Client: Which surface of the target does this minibinder cover? The target is the putative ankyrin repeat protein RF_1158 from Rickettsia felis.

Target sequence: MNDPKQIEKLYKLIAAGEGFNPNSPLGSMMVETQALTKKFAVISFFGAVEKRELDMIKTFVEKGEIDINVKNLVPQGLILTRPTTALGIAIAQGNSEEVIKYLLANGADPKLAFDDFKKSANIDGINQLIKIAPDMIACRKKYMNLNN

Starting binder: PKVSLIIKIAPPVLDKRALRLLRQLEEIGGKEAEEIALEFVNHHINIERGMKRAPKITKDKRLQERFIRQLREQLERGFKELEKEIEELRRQ

Predicted structure:
Amino acid sequence: MNDPKQIEKLYKLIAAGEGFNPNSPLGSMMVETQALTKKFAVISFFGAVEKRELDMIKTFVEKGEIDINVKNLVPQGLILTRPTTALGIAIAQGNSEEVIKYLLANGADPKLAFDDFKKSANIDGINQLIKIAPDMIACRKKYMNLNN
Amino acid sequence: PKVSLIIKIAPPVLDKRALRLLRQLEEIGGKEAEEIALEFVNHHINIERGMKRAPKITKDKRLQERFIRQLREQLERGFKELEKEIEELRRQ
Repeated sequence: MNDPKQIEKLYKLIAAGEGFNPNSPLGSMMVETQALTKKFAVISFFGAVEKRELDMIKTFVEKGEIDINVKNLVPQGLILTRPTTALGIAIAQGNSEEVIKYLLANGADPKLAFDDFKKSANIDGINQLIKIAPDMIACRKKYMNLNN
Repeated sequence: PKVSLIIKIAPPVLDKRALRLLRQLEEIGGKEAEEIALEFVNHHINIERGMKRAPKITKDKRLQERFIRQLREQLERGFKELEKEIEELRRQ
């Protein structure tokens, strides 16, 4: 005879994903599936940034599903010169003032965008970044001295 | 927990293929069969949860279909692994 409390406890354990060994064959597949879900969340986050969908961006950040500084590592042949982070993409694509303000207010690191603009020699990107994150003036000065 | 209890309380997402394999674990019995059954059901539920979440994480239909397709591949891998585990238990 089934005790209703034992049944509910077992259902909660199953629903919570408890009772698996991450090193077993089946447990390792569960870890892979969790990684797959995170991968698609990252892809979706960058899509929302590119489309300037501020409500979707807020949802990802507020639910803690995305590191706001996550790097978008895509095939080099299609976006070789694009920045790797949301802030850099928003600056480079333009027309993204509300997204940029939100990202900076929520911990987006301007140094990561600067490093990408430096790597691609994107002076306009560096100058745009300094307008919204003046701390980067010292980084630009150092970069311009090295190139002189 | 016993495999019979796991089968009884399993969510309705388990299809005939999954139930047939879980009943084979029930026939074998023992702690190892119970652990494998629980892990398989957790894996299956996690995948089904991911499939339901796909339209909520993106409006891009092609990205949704890509995500669901990759989840289905993980589901099939889980079935094949369960079959392998059952065969190995029966050799013991």

Consultant: A largely helical, hydrophobic surface, running from target L10 and I14 across L26, M29 and M30 to F40. Nothing here is measured: structures and binding outcomes alike are computed. Each design mutates the reference, the best binder so far, and "position" always refers to the binder.

Client: Is binding lower or higher after I to M at position 36?

Consultant: Probably lower, by prediction. Both side chains only graze target L26, so local contacts offer no explanation.

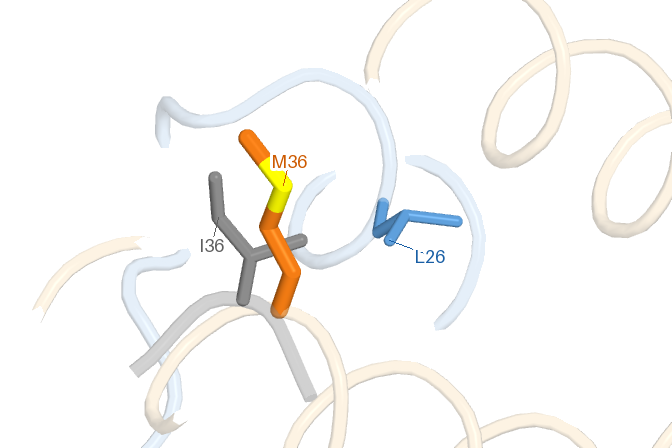
I to M at position 36 beside target L26, with the old side chain gray, the new orange and the target blue. Here and below, any dashes link polar atoms that lie close in one sampled model; the text goes by what most predictions agree on, which may be fewer bonds.

Client: Explain what K to Q at position 8 does.

Consultant: It leaves predicted binding about unchanged. Lysine only brushes target N2, so little seems lost when glutamine finds no lasting partner.

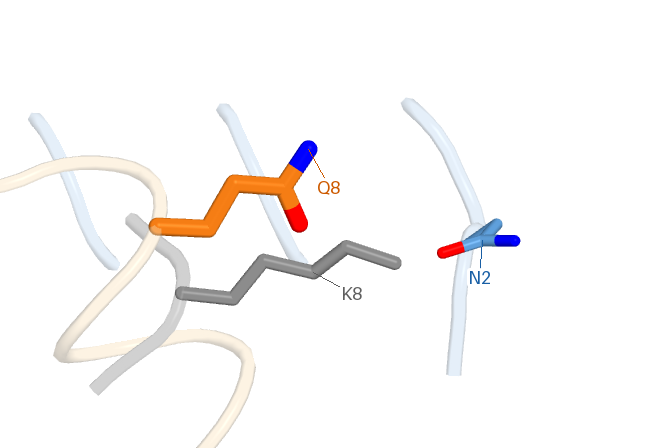
K to Q at position 8, with target N2.

Client: Does H to L at position 43 make a stronger binder?

Consultant: Yes, it is predicted to be stronger, and becomes the reference. In the binder's third helix, histidine rests against target M29, while leucine reaches M30 too. Its nonpolar side chain plausibly suits these two methionines.

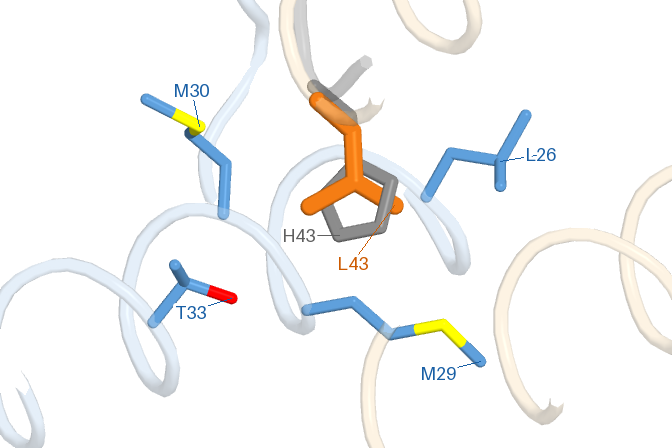
H to L at position 43, with target M29 and M30.

Client: Is binding impaired by E to D at position 39, Q to V at 64 and Q to I at 74?

Consultant: Not at all; predicted binding improves, and all three carry forward. The shorter aspartate keeps glutamate's hydrogen bonds to target S24 and the N21 backbone. Valine grazes target F40, while isoleucine trades hydrogen bonds to target M29 and T33 for packing against E32. No single mutation can take the credit.

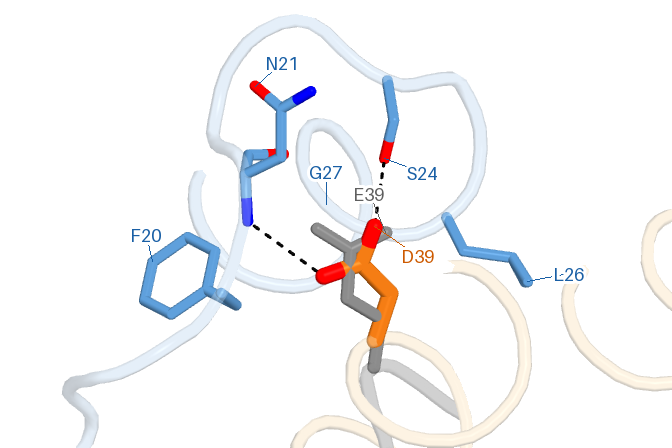
E to D at position 39, with target N21 and S24.

Client: Could you help me understand how D to V at position 39 and L to M at 43 affect recognition?

Consultant: Modelled recognition suffers slightly. Methionine keeps leucine's partners. Valine still touches target F20 and L26, but its side chain cannot hydrogen-bond to N21 or S24, a likely cost.

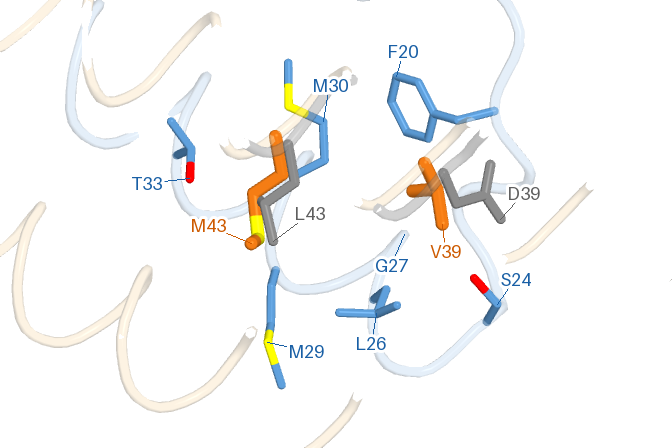
D to V at position 39 and L to M at 43, with target S24, L26 and M30.

Client: Is binding lower or higher after A to V at position 10, N to V at 42 and L to K at 63?

Consultant: Neither; it is predicted to be essentially the same. Position 42 exchanges a hydrogen bond to the target's E18 backbone for packing against M30, perhaps an even trade. Position 63 keeps target I43 but loses F40, and position 10 stays unengaged.

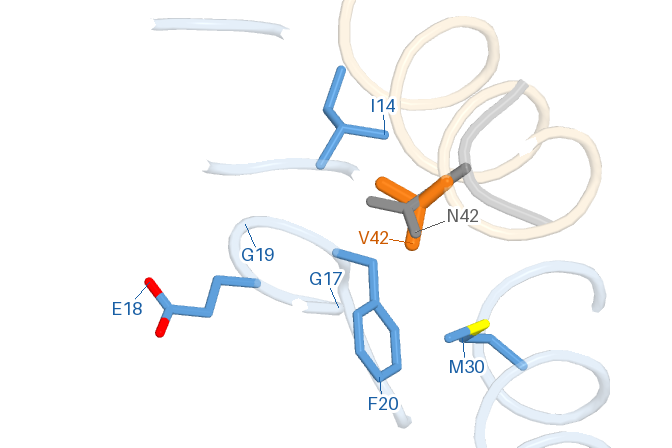
N to V at position 42, with target I14, E18 and M30.

Client: Explain what L to F at position 5, A to L at 54 and L to A at 63 do.

Consultant: They impair predicted binding. Position 5 swaps target I7 for M1, position 54 stays against target F40, and position 63 largely withdraws from F40 and I43. Other designs tolerate losing that packing, so added bulk at 5 or 54 may contribute.

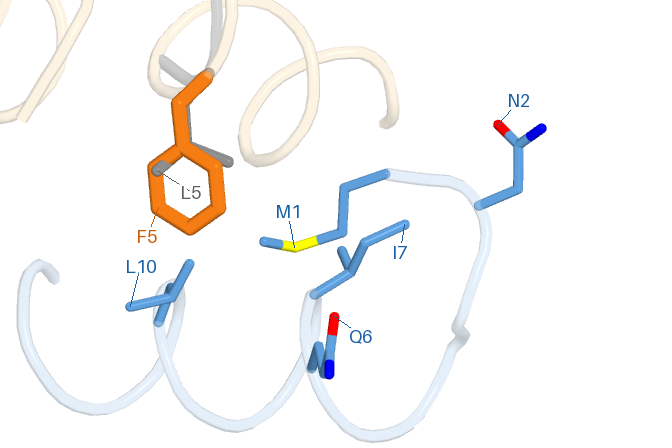
L to F at position 5, with target M1, I7 and L10.

Client: Do I to A at position 9, E to K at 48 and G to A at 78 make a stronger binder?

Consultant: No, it is expected to bind about as well. Position 9 keeps target I7 and L10 and exchanges I14 for Y11, suggesting bulk is unnecessary there. The other two make little or no contact either way.

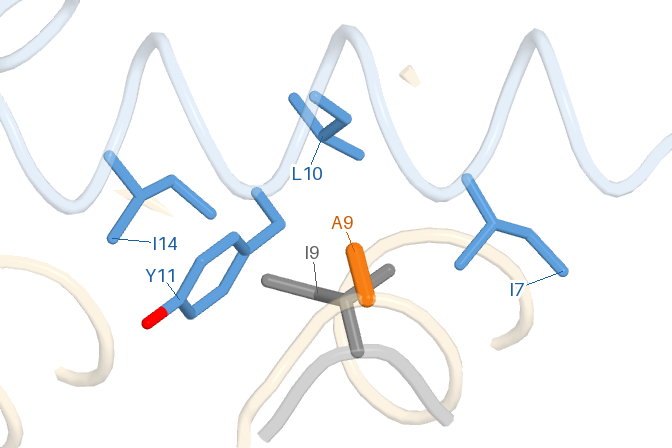
I to A at position 9, with target L10, Y11 and I14.

Client: Is binding impaired by H to Y at position 44?

Consultant: No, predicted binding is preserved. Neither ring makes lasting contact with the target.

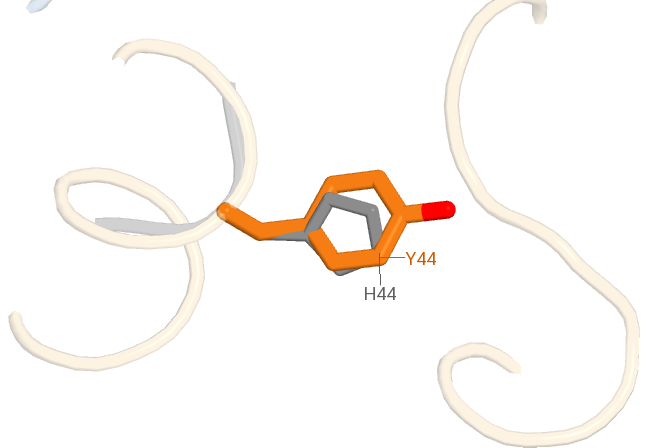
H to Y at position 44, with no target residue close enough to draw.

Client: How do K to R at position 8 and R to K at 49 affect recognition?

Consultant: It looks essentially the same in the model. Both mutations conserve charge. Position 8 adds a hydrogen bond to target N2, and position 49 keeps its bond to the target's A15 backbone.

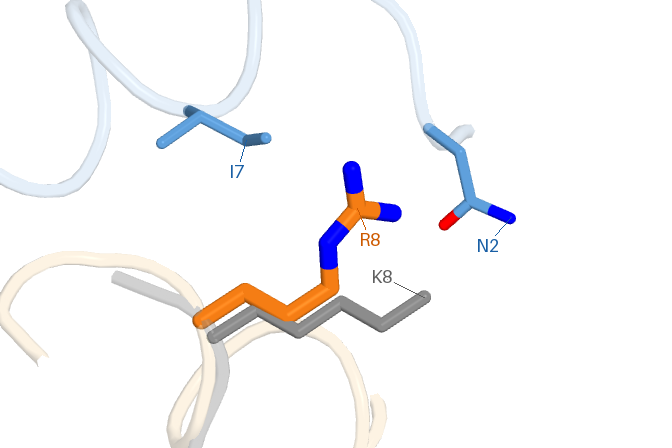
K to R at position 8, with target N2 and I7.

Client: Is binding lower or higher after I to A at position 9 and T to N at 58?

Consultant: Slightly higher, by prediction, and this becomes the reference. Alanine keeps target L10 and gains Y11, releasing I7 and I14. In a binder loop, asparagine retains threonine's packing against target F40 and S44 and adds a hydrogen bond to S44. That bond may help, though neither mutation appears alone.

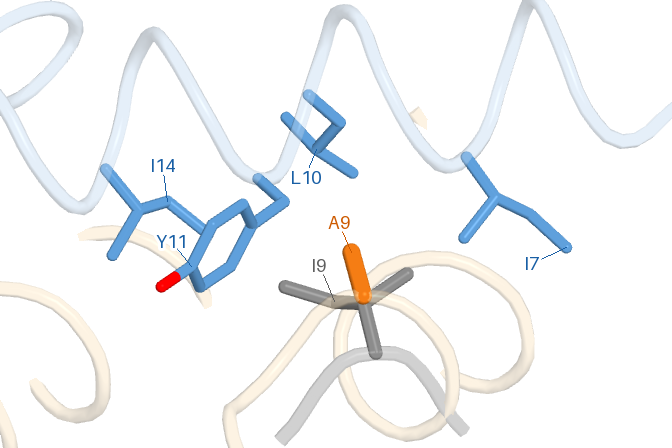
I to A at position 9, with target I7, L10, Y11 and I14.

Client: Explain what V to A at position 41, I to V at 45 and L to E at 63 do.

Consultant: They leave computed binding about unchanged. Position 41 retreats from target I14, but 45 still covers it. Glutamate, like leucine in this reference, only skims target F40 and I43, perhaps why its charge is tolerated.

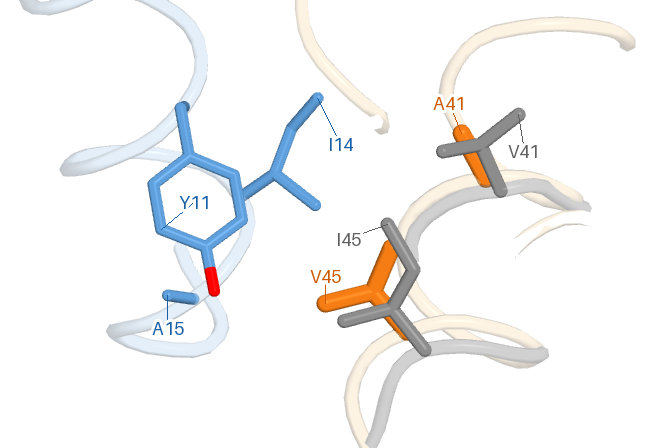
V to A at position 41 and I to V at 45, with target I14.

Client: Does L to N at position 43 make a stronger binder?

Consultant: No, it is predicted to bind about as well. Asparagine, similar in size, still meets target M29 and M30 and adds a hydrogen bond to T33. Fit may therefore matter more here than hydrophobicity.

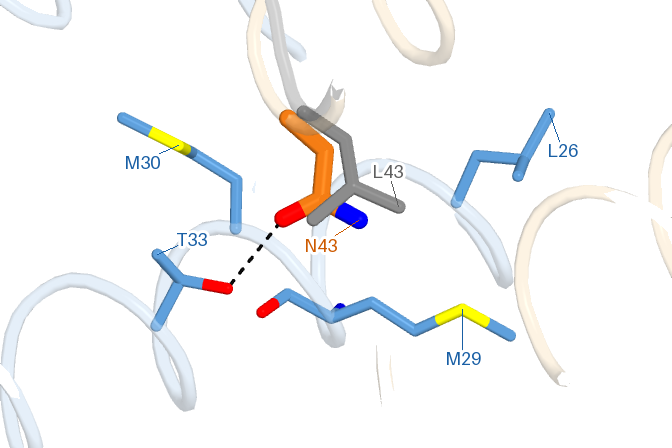
L to N at position 43, with target M29, M30 and T33.

Client: Is binding impaired by R to W at position 49, K to N at 59 and V to H at 64?

Consultant: No, modelled binding holds. The hydrogen bond from 49 to target A15 and the salt bridge from 59 to target E53 disappear. Tryptophan lies against target Y11 and A15, and histidine against F40, possibly compensating.

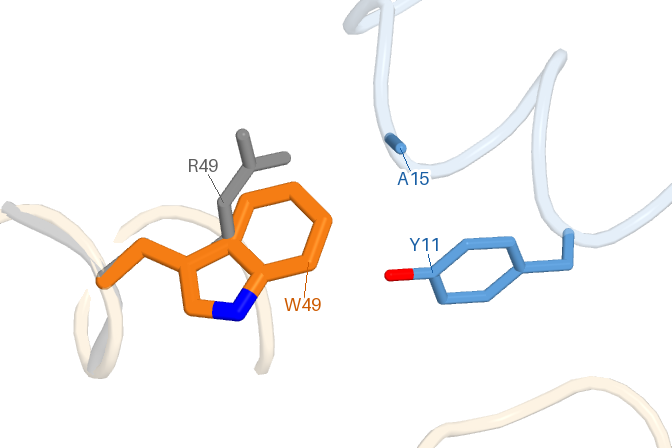
R to W at position 49, with target Y11 and A15.

Client: I wonder how L to H at position 43, N to S at 58 and R to K at 77 affect recognition.

Consultant: Predicted recognition suffers. Each gives something up: histidine loses target M30, serine the hydrogen bond to target S44, and lysine the salt bridge to target E32, perhaps through shorter reach. Their shares cannot be separated.

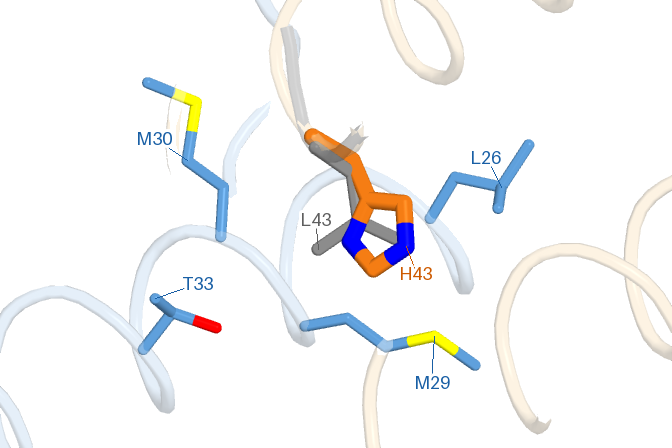
L to H at position 43, with target M29 and M30.

Client: Is binding lower or higher after S to R at position 4 and Q to F at 70?

Consultant: Neither, the model suggests. Phenylalanine meets target L36 as glutamine does. Arginine adds a hydrogen bond to the target's M1 backbone, while binder L5 loses target I7 and L10.

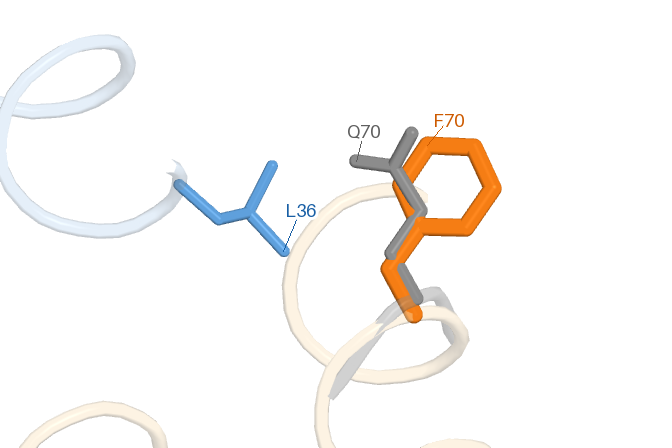
Q to F at position 70, with target L36.

Client: Explain what P to S at position 11, L to H at 43 and L to E at 63 do.

Consultant: They leave predicted binding about unchanged. Serine loses target Y11 and histidine loses target M30, while glutamate settles against target I43. The contacts do not clearly explain this tolerance, but histidine at 43 need not always mean a poorer design.

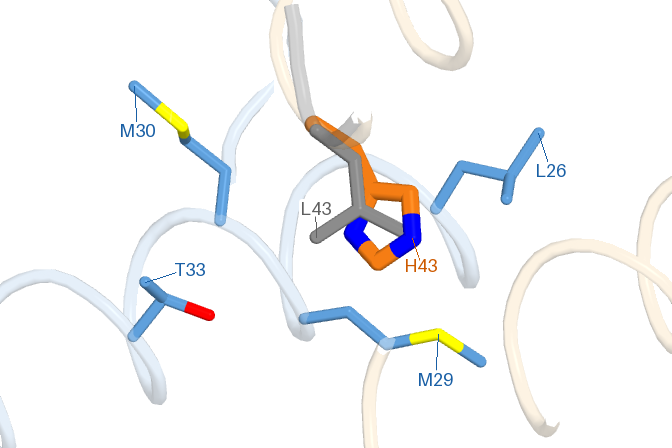
L to H at position 43, with target L26, M29, M30 and T33.

Client: Does L to V at position 63 make a stronger binder?

Consultant: No, expected binding is similar. Valine rests against target F40, which leucine only grazes, but this position appears to accept varied chemistry.

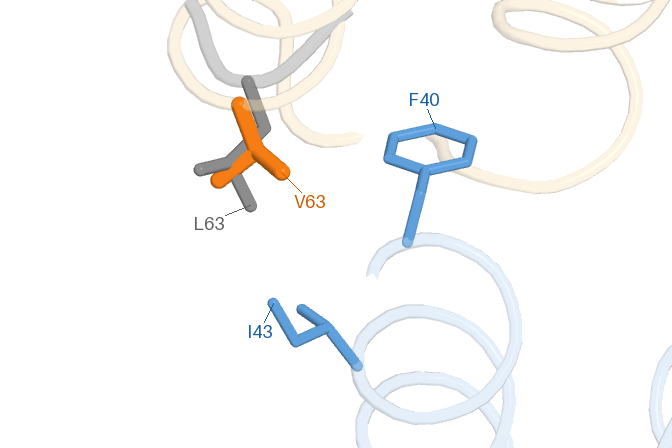
L to V at position 63, with target F40 and I43.

Client: Is binding impaired by P to W at position 1, A to I at 9 and A to W at 54?

Consultant: Yes, slightly, in the prediction. The tryptophans broaden contact around target L10 and F40, and isoleucine trades target Y11 for I7 and I14. However, binder L5, P11 and L38 each lose packing, so the bulk may displace neighbours.

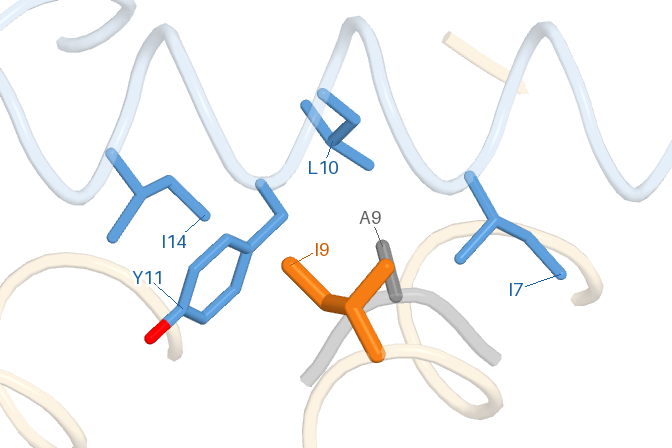
A to I at position 9, with target I7, L10, Y11 and I14.

Client: Which design is best overall?

Consultant: The one combining I to A at position 9, E to D at 39, H to L at 43, T to N at 58, Q to V at 64 and Q to I at 74. Its predicted binding is far better than the starting binder's, with a confidently modelled interface.

Its sequence: PKVSLIIKAAPPVLDKRALRLLRQLEEIGGKEAEEIALDFVNLHINIERGMKRAPKINKDKRLVERFIRQLREILERGFKELEKEIEELRRQ

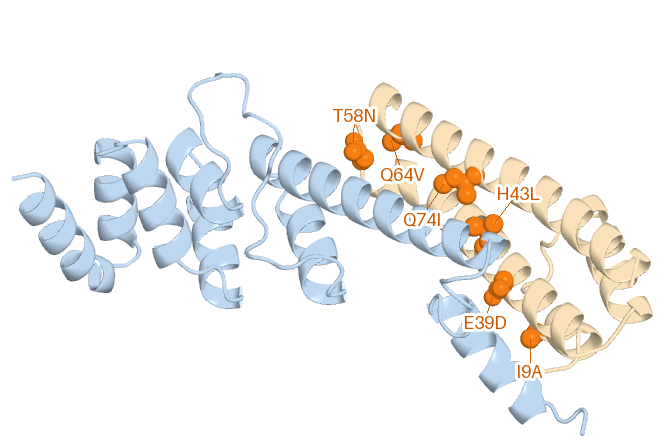
The final complex, with the target pale blue, the binder pale orange and mutated side chains as orange spheres.

Client: What does this target want from a binder?

Consultant: The predictions favor nonpolar packing bordered by polar anchors. On the binder's third helix, that means aspartate at 39 bonding to target N21 and S24, and leucine or asparagine at 43 spanning target M29 and M30. The favored design also sets binder N58 against target S44, binder F67 across target L36, T37 and F40, and binder R77 in a salt bridge with target E32, though their individual contributions are unresolved.

Positions 8, 44 and 63 appear permissive. The predictions lean against removing the polar contacts at 39, 58 and 77 or adding bulk at 1, 5 and 54, with the caution that each warning comes from combined mutations.